# Fitting a minibinder to a KTSC domain

The surface this binder covers is mostly helical, a patch of small alanines and larger hydrophobic side chains bordered by histidines and acidic residues. It belongs to a KTSC domain-containing protein from Sphingomonadales, and the sequence used may be just one domain of that protein.

Target sequence: MRAQRFPQSSMIDRIGYDDAAGTLSISFRDTGKYFYHGVPAALFDAFCHAASAGTFFNEHIKDRFRCVRDPERRRFGPNA

The binder is a 93-residue minibinder that lays its first and third helices against the patch.

Starting binder sequence: QPSKYSSDIPMLIITIKIIYRILRRAGAKKLSKKEWRQIRRMMKRTNKIEQQLLRQGRGAKKKAKQRQQQKQQLERMLEYLLAKLRRVSAPSQ

Predicted complex (target, then binder):
Amino acid sequence: MRAQRFPQSSMIDRIGYDDAAGTLSISFRDTGKYFYHGVPAALFDAFCHAASAGTFFNEHIKDRFRCVRDPERRRFGPNA
Amino acid sequence: QPSKYSSDIPMLIITIKIIYRILRRAGAKKLSKKEWRQIRRMMKRTNKIEQQLLRQGRGAKKKAKQRQQQKQQLERMLEYLLAKLRRVSAPSQ
């Protein structure tokens, strides 16, 4: 599973990708974690290089792929 | 043989179009005229493949070989576009 943090983004904390399942995960800073299904690996790679993670999500991911909310909603913090 | 970016043809086309849009916004000054000419040529080919898919398939056996060749072309174009995106997104040297 691959991951990328966005410390400069006010909307998105982290994205992750499961190559075997084709599943993108997005950890939003204010609303929790969501899984997006059927996402091509190349689109995840493009996401990792986005100048604005929030803009990328809104234009290319939102409403384009089936999504479910992670029932274990956790915000990442310095407690690890 | 198989590419790590392997997807079905419709999804490859969608992904190529998205990356092209990102490059247009982020890379206009960072890619050469020759690179942009190549990218536009790739987009024309991508659109042609899309139109061929929309027309309908006939003879499944003959079309399967054509689809395999088209898929390989799209995968190579996708790899090219991703390499350009990585270069445009990298910190200046």
């Amino acid at each position: 599973m691959r991951a990328q943090r966005f410390p400069q983004s006010s909307m998105i904390d982290r994205i992750g990708y499961d190559d075997a399942a084709g599943t993108l995960s997005i950890s939003f800073r204010d609303t929790g974690k969501y899984f997006y299904h059927g996402v091509p690996a190349a689109l995840f790679d493009a996401f990792c290089h986005a100048a604005s993670a929030g803009t990328f999500f809104n234009e290319h991911i939102k409403d384009r792929f089936r999504c479910v909310r992670d029932p274990e909603r956790r915000r990442f913090g310095p407690n690890a | 043989q198989p590419s790590k970016y392997s997807s079905d043809i419709p999804m490859l086309i969608i992904t190529i179009k998205i990356i092209y849009r990102i490059l247009r916004r982020a890379g206009a000054k960072k890619l050469s005229k020759k690179e942009w000419r190549q990218i536009r040529r790739m987009m024309k080919r991508t659109n042609k493949i899309e139109q061929q898919l929309l027309r309908q398939g006939r003879g499944a056996k003959k079309k399967a070989k054509q689809r395999q060749q088209q898929k390989q072309q799209l995968e190579r174009m996708l790899e090219y576009l991703l390499a350009k995106l990585r270069r445009v997104s990298a910190p200046s040297q």

All structures and binding outcomes described here come from computation, and none is an experimental measurement. Each step makes one or two swaps in the best design so far and is compared with that design.

## The N-terminal loop and the middle of helix 1

What happens with Y5H, in the binder's N-terminal loop? The swap is predicted to be tolerated, and the starting design stays in place. The tyrosine rests against the target's A41 and A42 and hydrogen-bonds to D45, whereas the smaller histidine makes no lasting contact. Meanwhile, binder L82 picks up a contact with D45. The tyrosine's interactions appear to be dispensable in this setting.

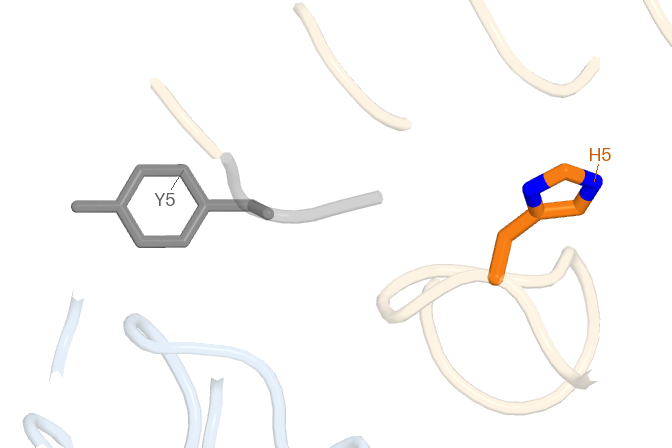
Y5H, with the old binder laid onto the new pose and no target residue near enough to draw; close-ups show old side chains in gray, new ones in orange and target residues in blue. Here and below, any dashes link polar atoms that lie close in one sampled model; some don't hold up in repeat predictions, and the text doesn't count them.

How does the binder fare with I18T in helix 1 and L82W in helix 3? The pair ranks lower. Originally I18 lies against the target's L43 and H60, and L82 against A42, but the variant cannot be placed on the target with confidence. Threonine offers less hydrophobic surface and tryptophan needs much more room, so either could be responsible.

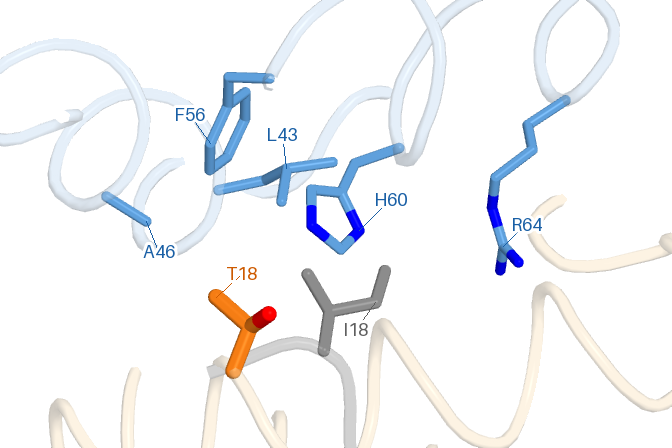
I18T, shown with target residues L43, A46, F56, H60 and R64.

What about I18Y on its own? This is expected to be a weaker binder, again with no reliable pose. The site by the target's L43 and H60 may suit a medium-sized aliphatic side chain better than a large ring with a hydroxyl at its tip. I18 stays.

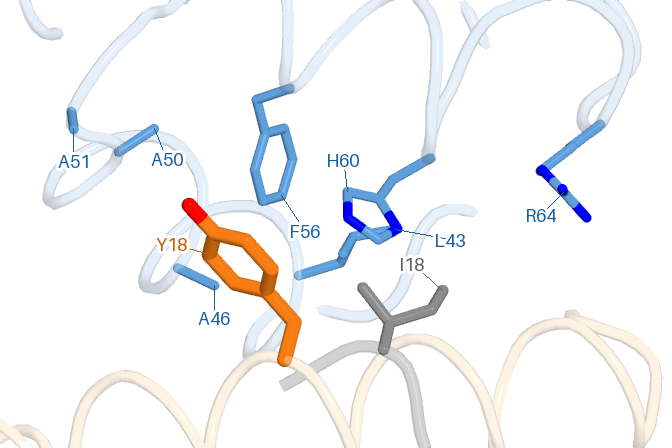
I18Y among target residues including L43, F56, H60 and R64.

## Along helix 1

Does A26Q, toward the far end of helix 1, make a difference? It is computed to be favorable. The alanine has no steady contact with the target, while the longer glutamine hydrogen-bonds to the backbone of the target's H49 and A51. An amide on a flexible arm suits exposed backbone groups, which probably explains the gain. A26Q is carried forward.

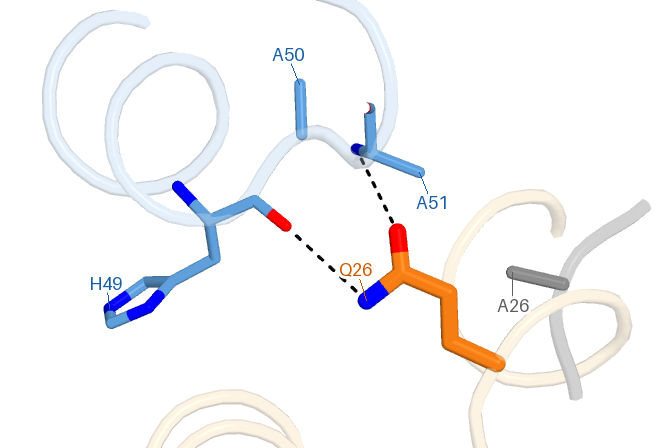
A26Q beside target residues H49, A50 and A51.

How does T15M, earlier in the same helix, turn out? The swap is predicted to be damaging. The threonine sits against the target's A42 and L43, and with methionine no trustworthy pose emerges. A plausible reading is that the two helices come too close here to admit a long side chain, even a hydrophobic one.

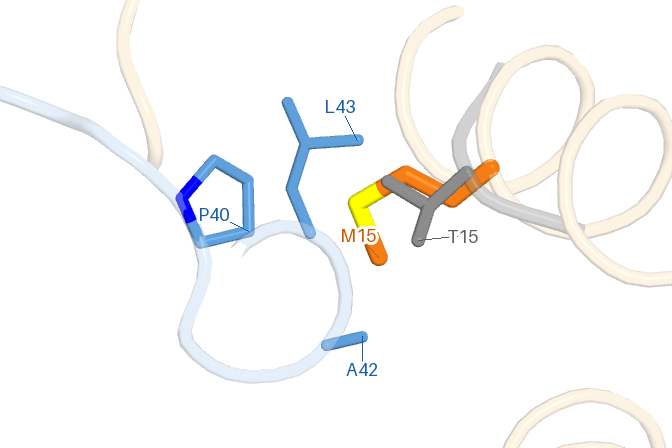
T15M with target residues P40, A42 and L43.

What comes of R21K, which trades one positive residue for another in helix 1? The design ranks far higher. The arginine hydrogen-bonds to the target's H60, which the lysine only grazes, and binder Q26 now also lies against target A51. Lysine's smaller charged group may let the helix settle differently, but these contacts do not account for so large a gain. R21K joins A26Q in the best design so far.

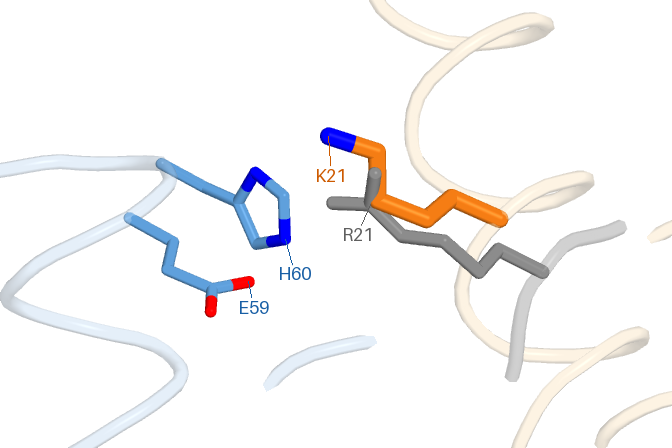
R21K near target residues E59 and H60.

And K17F, which puts an aromatic ring on helix 1? It is computed to be strongly unfavorable. Neither the lysine nor the phenylalanine keeps any contact with the target, so the interface offers no direct explanation. Replacing a charge with a bulky hydrophobic group might disturb the binder's own structure.

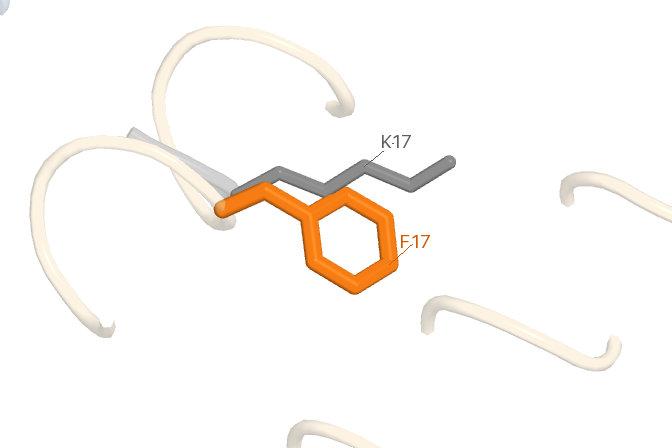
K17F, with no target residue close enough to be drawn.

What do T15V and I22M, both in helix 1, do together? The result is expected to be a much stronger binder. Valine is about the size of threonine, with a methyl in place of the hydroxyl, and it adds the target's P40 to the existing contacts with A42 and L43. At position 22, isoleucine meets only target F56, while the flexible methionine spreads across A46, A50 and F56. Binder I18 also gains a contact with F56.

Fuller hydrophobic coverage is the likely reason, though the credit cannot be divided between the swaps. Both are carried forward, giving a best design so far with T15V, R21K, I22M and A26Q.

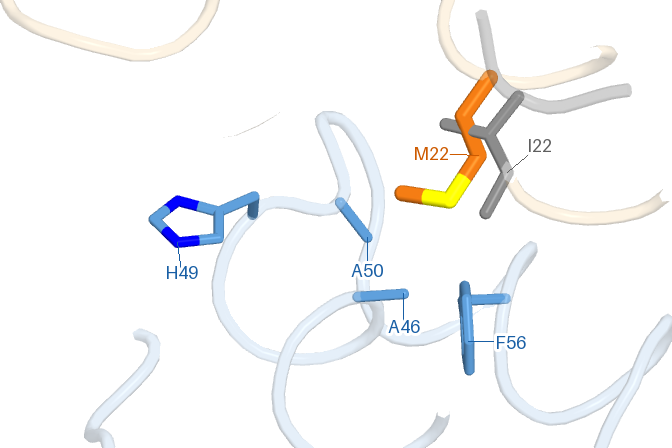
I22M with target residues A46, H49, A50 and F56.

## The two contact helices and the regions around them

What follows from I19A in helix 1 combined with L85F in helix 3? The pair is predicted to be severely damaging. Beforehand, both residues press on the target's A46, and L85 also touches H49; afterward, the complex has no dependable pose. Shrinking one side chain may leave a hollow, and enlarging the other may cause crowding, but the two effects cannot be separated.

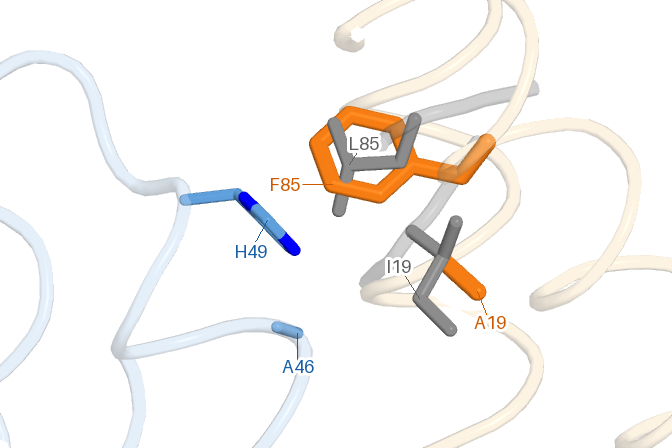
L85F and I19A around target residues A46 and H49.

Does K62M, in a loop of the binder, matter? The design ranks about the same, and the swap is not kept. Neither lysine nor methionine engages the target here, so removing the charge seems to leave the interface unaffected.

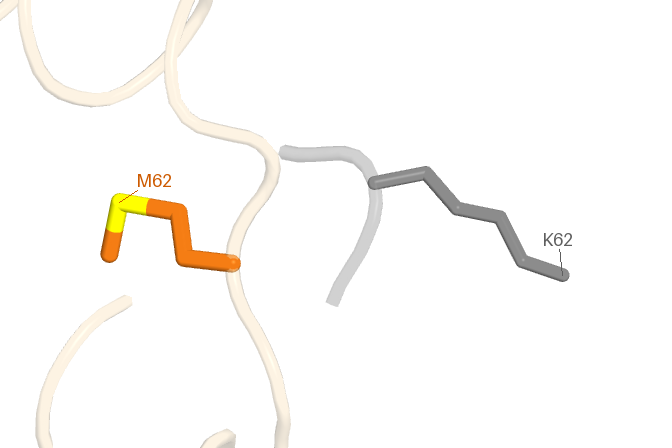
K62M, with the old binder laid onto the new pose and no target residue near enough to draw.

How about D8N, in the loop leading into helix 1? It is computed to be neutral, and D8 remains. Asparagine keeps the shape of aspartate while dropping its negative charge, and neither has a steady partner on the target.

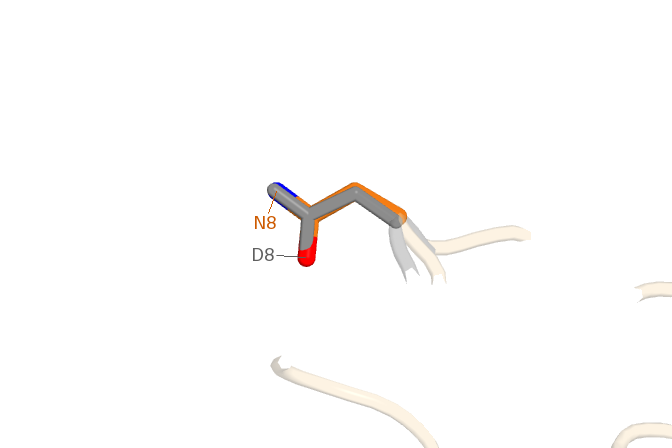
D8N, with no target residue within drawing range.

What is the effect of L78F in helix 3? This variant is expected to be a far weaker binder. Like the leucine, the phenylalanine touches the target's A42, but binder L82 loses its contacts with A42 and A46, and binder I18 loses L43. The larger ring appears to prop the surfaces apart. A swap can preserve its own contact and still cost its neighbors theirs.

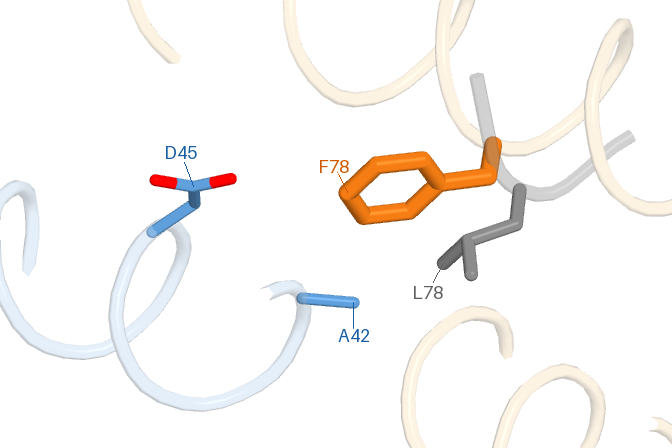
L78F next to target residues A42 and D45.

Where does K34A, in helix 2, leave the design? It is predicted to be tolerated, with no gain that would carry it forward. The position makes no regular contact with the target before or after, and alanine is generally comfortable in a helix.

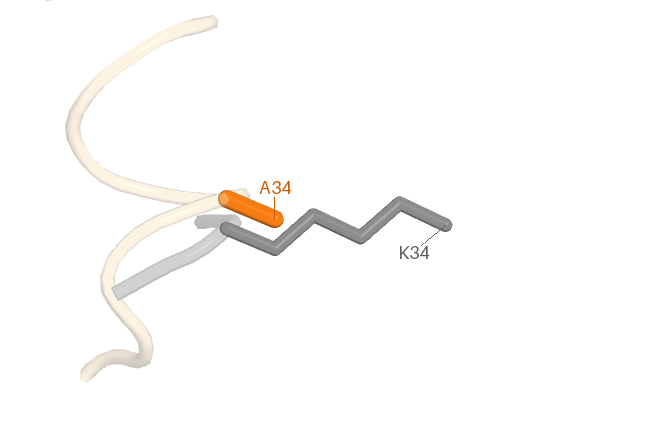
K34A, with no target residue nearby to draw.

What if the loop swap Y5H is paired with I19T in helix 1? The combination ranks lower. The histidine gives up the tyrosine's packing on the target's A41 and A42 and its hydrogen bond to D45, and merely brushes target Y17, D19, G22 and A41. The threonine hardly reaches target A46, where the isoleucine packs.

Because Y5H alone changes little in the starting design, suspicion falls on the smaller, more polar residue at position 19. That swap is not tested alone, however, and the rest of the binder has changed since the first step.

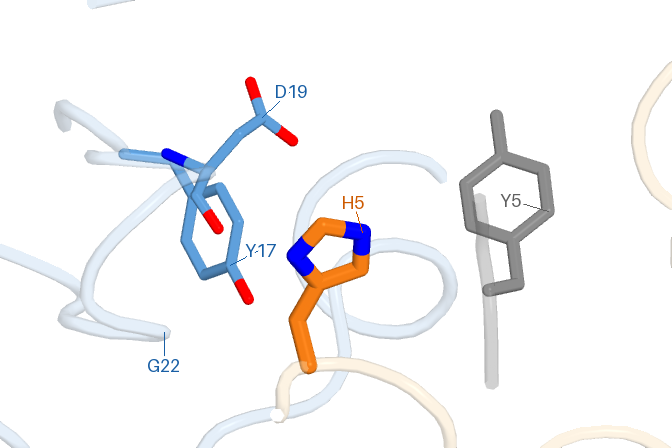
Y5H, with the old binder laid onto the new pose, near target residues Y17, D19 and G22.

Does A28K, in the loop after helix 1, shift the prediction? The ranking is essentially unchanged, so A28 stays. Lysine adds length and a positive charge, but like the alanine it finds no lasting partner on the target.

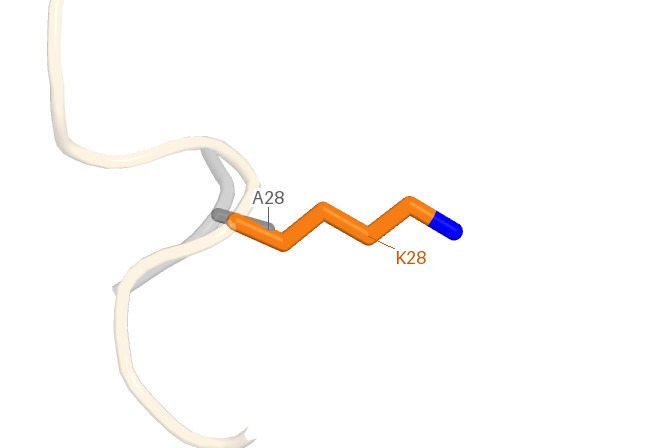
A28K, with no target residue close enough to appear.

## Helix 3 and the start of helix 1

How does K84L in helix 3 compare? It is computed to make little difference and is not adopted. Although the position adjoins interface residue L85, neither side chain holds a contact with the target. Binder Y5 gains some packing against target D45, without an evident benefit.

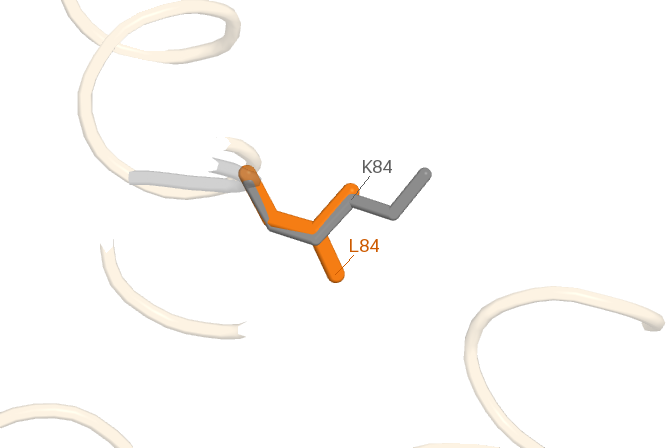
K84L, with no target residue near enough to show.

What happens when V15E in helix 1 accompanies L78F in helix 3? The design ranks far lower. Valine covers the target's P40, A42 and L43, while glutamate retains only A42. F78 still touches A42, as the leucine does, but binder L82 loses A42 and A46, and binder L85 loses A46. A carboxylate is a poor chemical match for this nonpolar spot. Still, L78F alone is predicted to cause a large drop, so the glutamate's share is unknown.

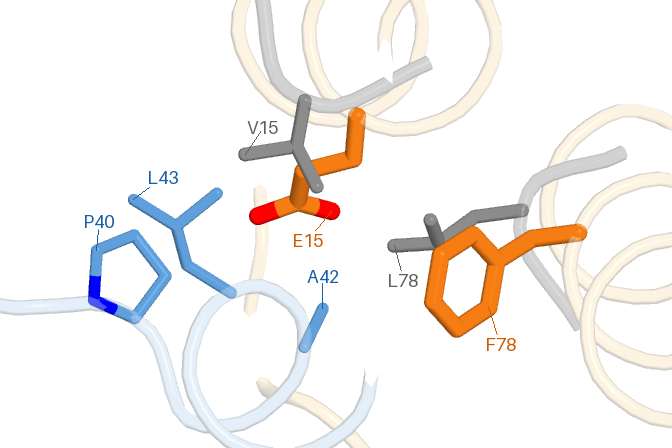
V15E and L78F with target residues P40, A42 and L43.

And M11I in helix 1 together with L82N in helix 3? The pair is computed to be highly unfavorable. Isoleucine keeps the methionine's contact with the target's P40. Asparagine replaces the leucine's packing on A42, D45 and A46 with a hydrogen bond to the A42 backbone, and the salt bridge from binder R86 to target D45 disappears. The contact changes point toward L82N, as though the hydrogen bond cannot repay the lost packing, but M11I may contribute too.

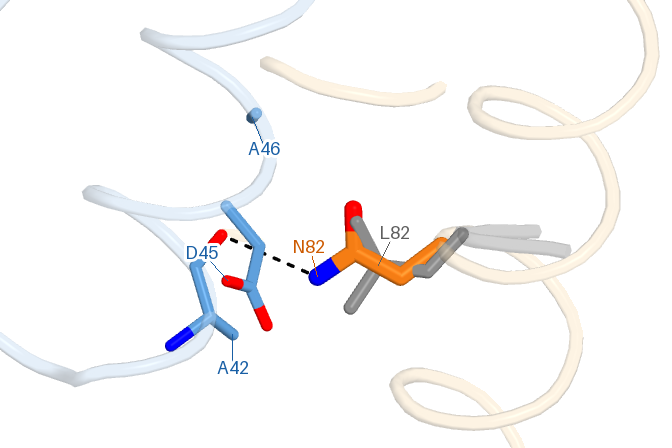
L82N with target residues A42, D45 and A46.

## The interface as a whole

The best design overall carries T15V, R21K, I22M and A26Q. It ranks far higher than the start, and its interface is predicted with confidence.

Final binder sequence: QPSKYSSDIPMLIIVIKIIYKMLRRQGAKKLSKKEWRQIRRMMKRTNKIEQQLLRQGRGAKKKAKQRQQQKQQLERMLEYLLAKLRRVSAPSQ

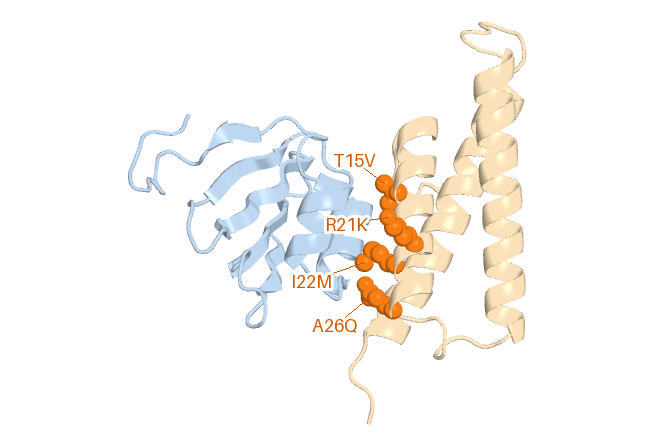
The whole final complex, with the target in pale blue, the binder in pale orange and the side chains that differ from the start as orange spheres.

The predictions favor a close-fitting aliphatic face over the target's nonpolar patch. On binder helix 1, that means M11 against P40, a compact V15 against P40, A42 and L43, and I18 against L43, F56 and H60. I19 covers A46, and a flexible M22 spans A46, A50 and F56. On helix 3, the binder's leucines at 78, 82 and 85 follow the target helix from A42 to H49. The support for V15 and M22 comes from their joint swap.

Around the rim, the predictions favor polar side chains that can reach a partner. Binder Q26 and S89 hydrogen-bond to the target's backbone at H49, and Q26 does so at A51 too. In the final model, binder K21 and R25 form salt bridges with target E59, as R86 does with D45. Lysine is strongly preferred to arginine at 21, for reasons that remain uncertain. Binder K4 lies near the like charge of target R2, a possible liability that no step tests.

The clearest thing to avoid is extra bulk where the fit seems close: methionine at binder position 15, tyrosine at 18 or phenylalanine at 78. Smaller or polar replacements in the hydrophobic face also rank lower, although that evidence comes from paired swaps. Positions without target contacts mostly accept change with no predicted gain, but the large computed penalty for K17F shows that even these deserve checking.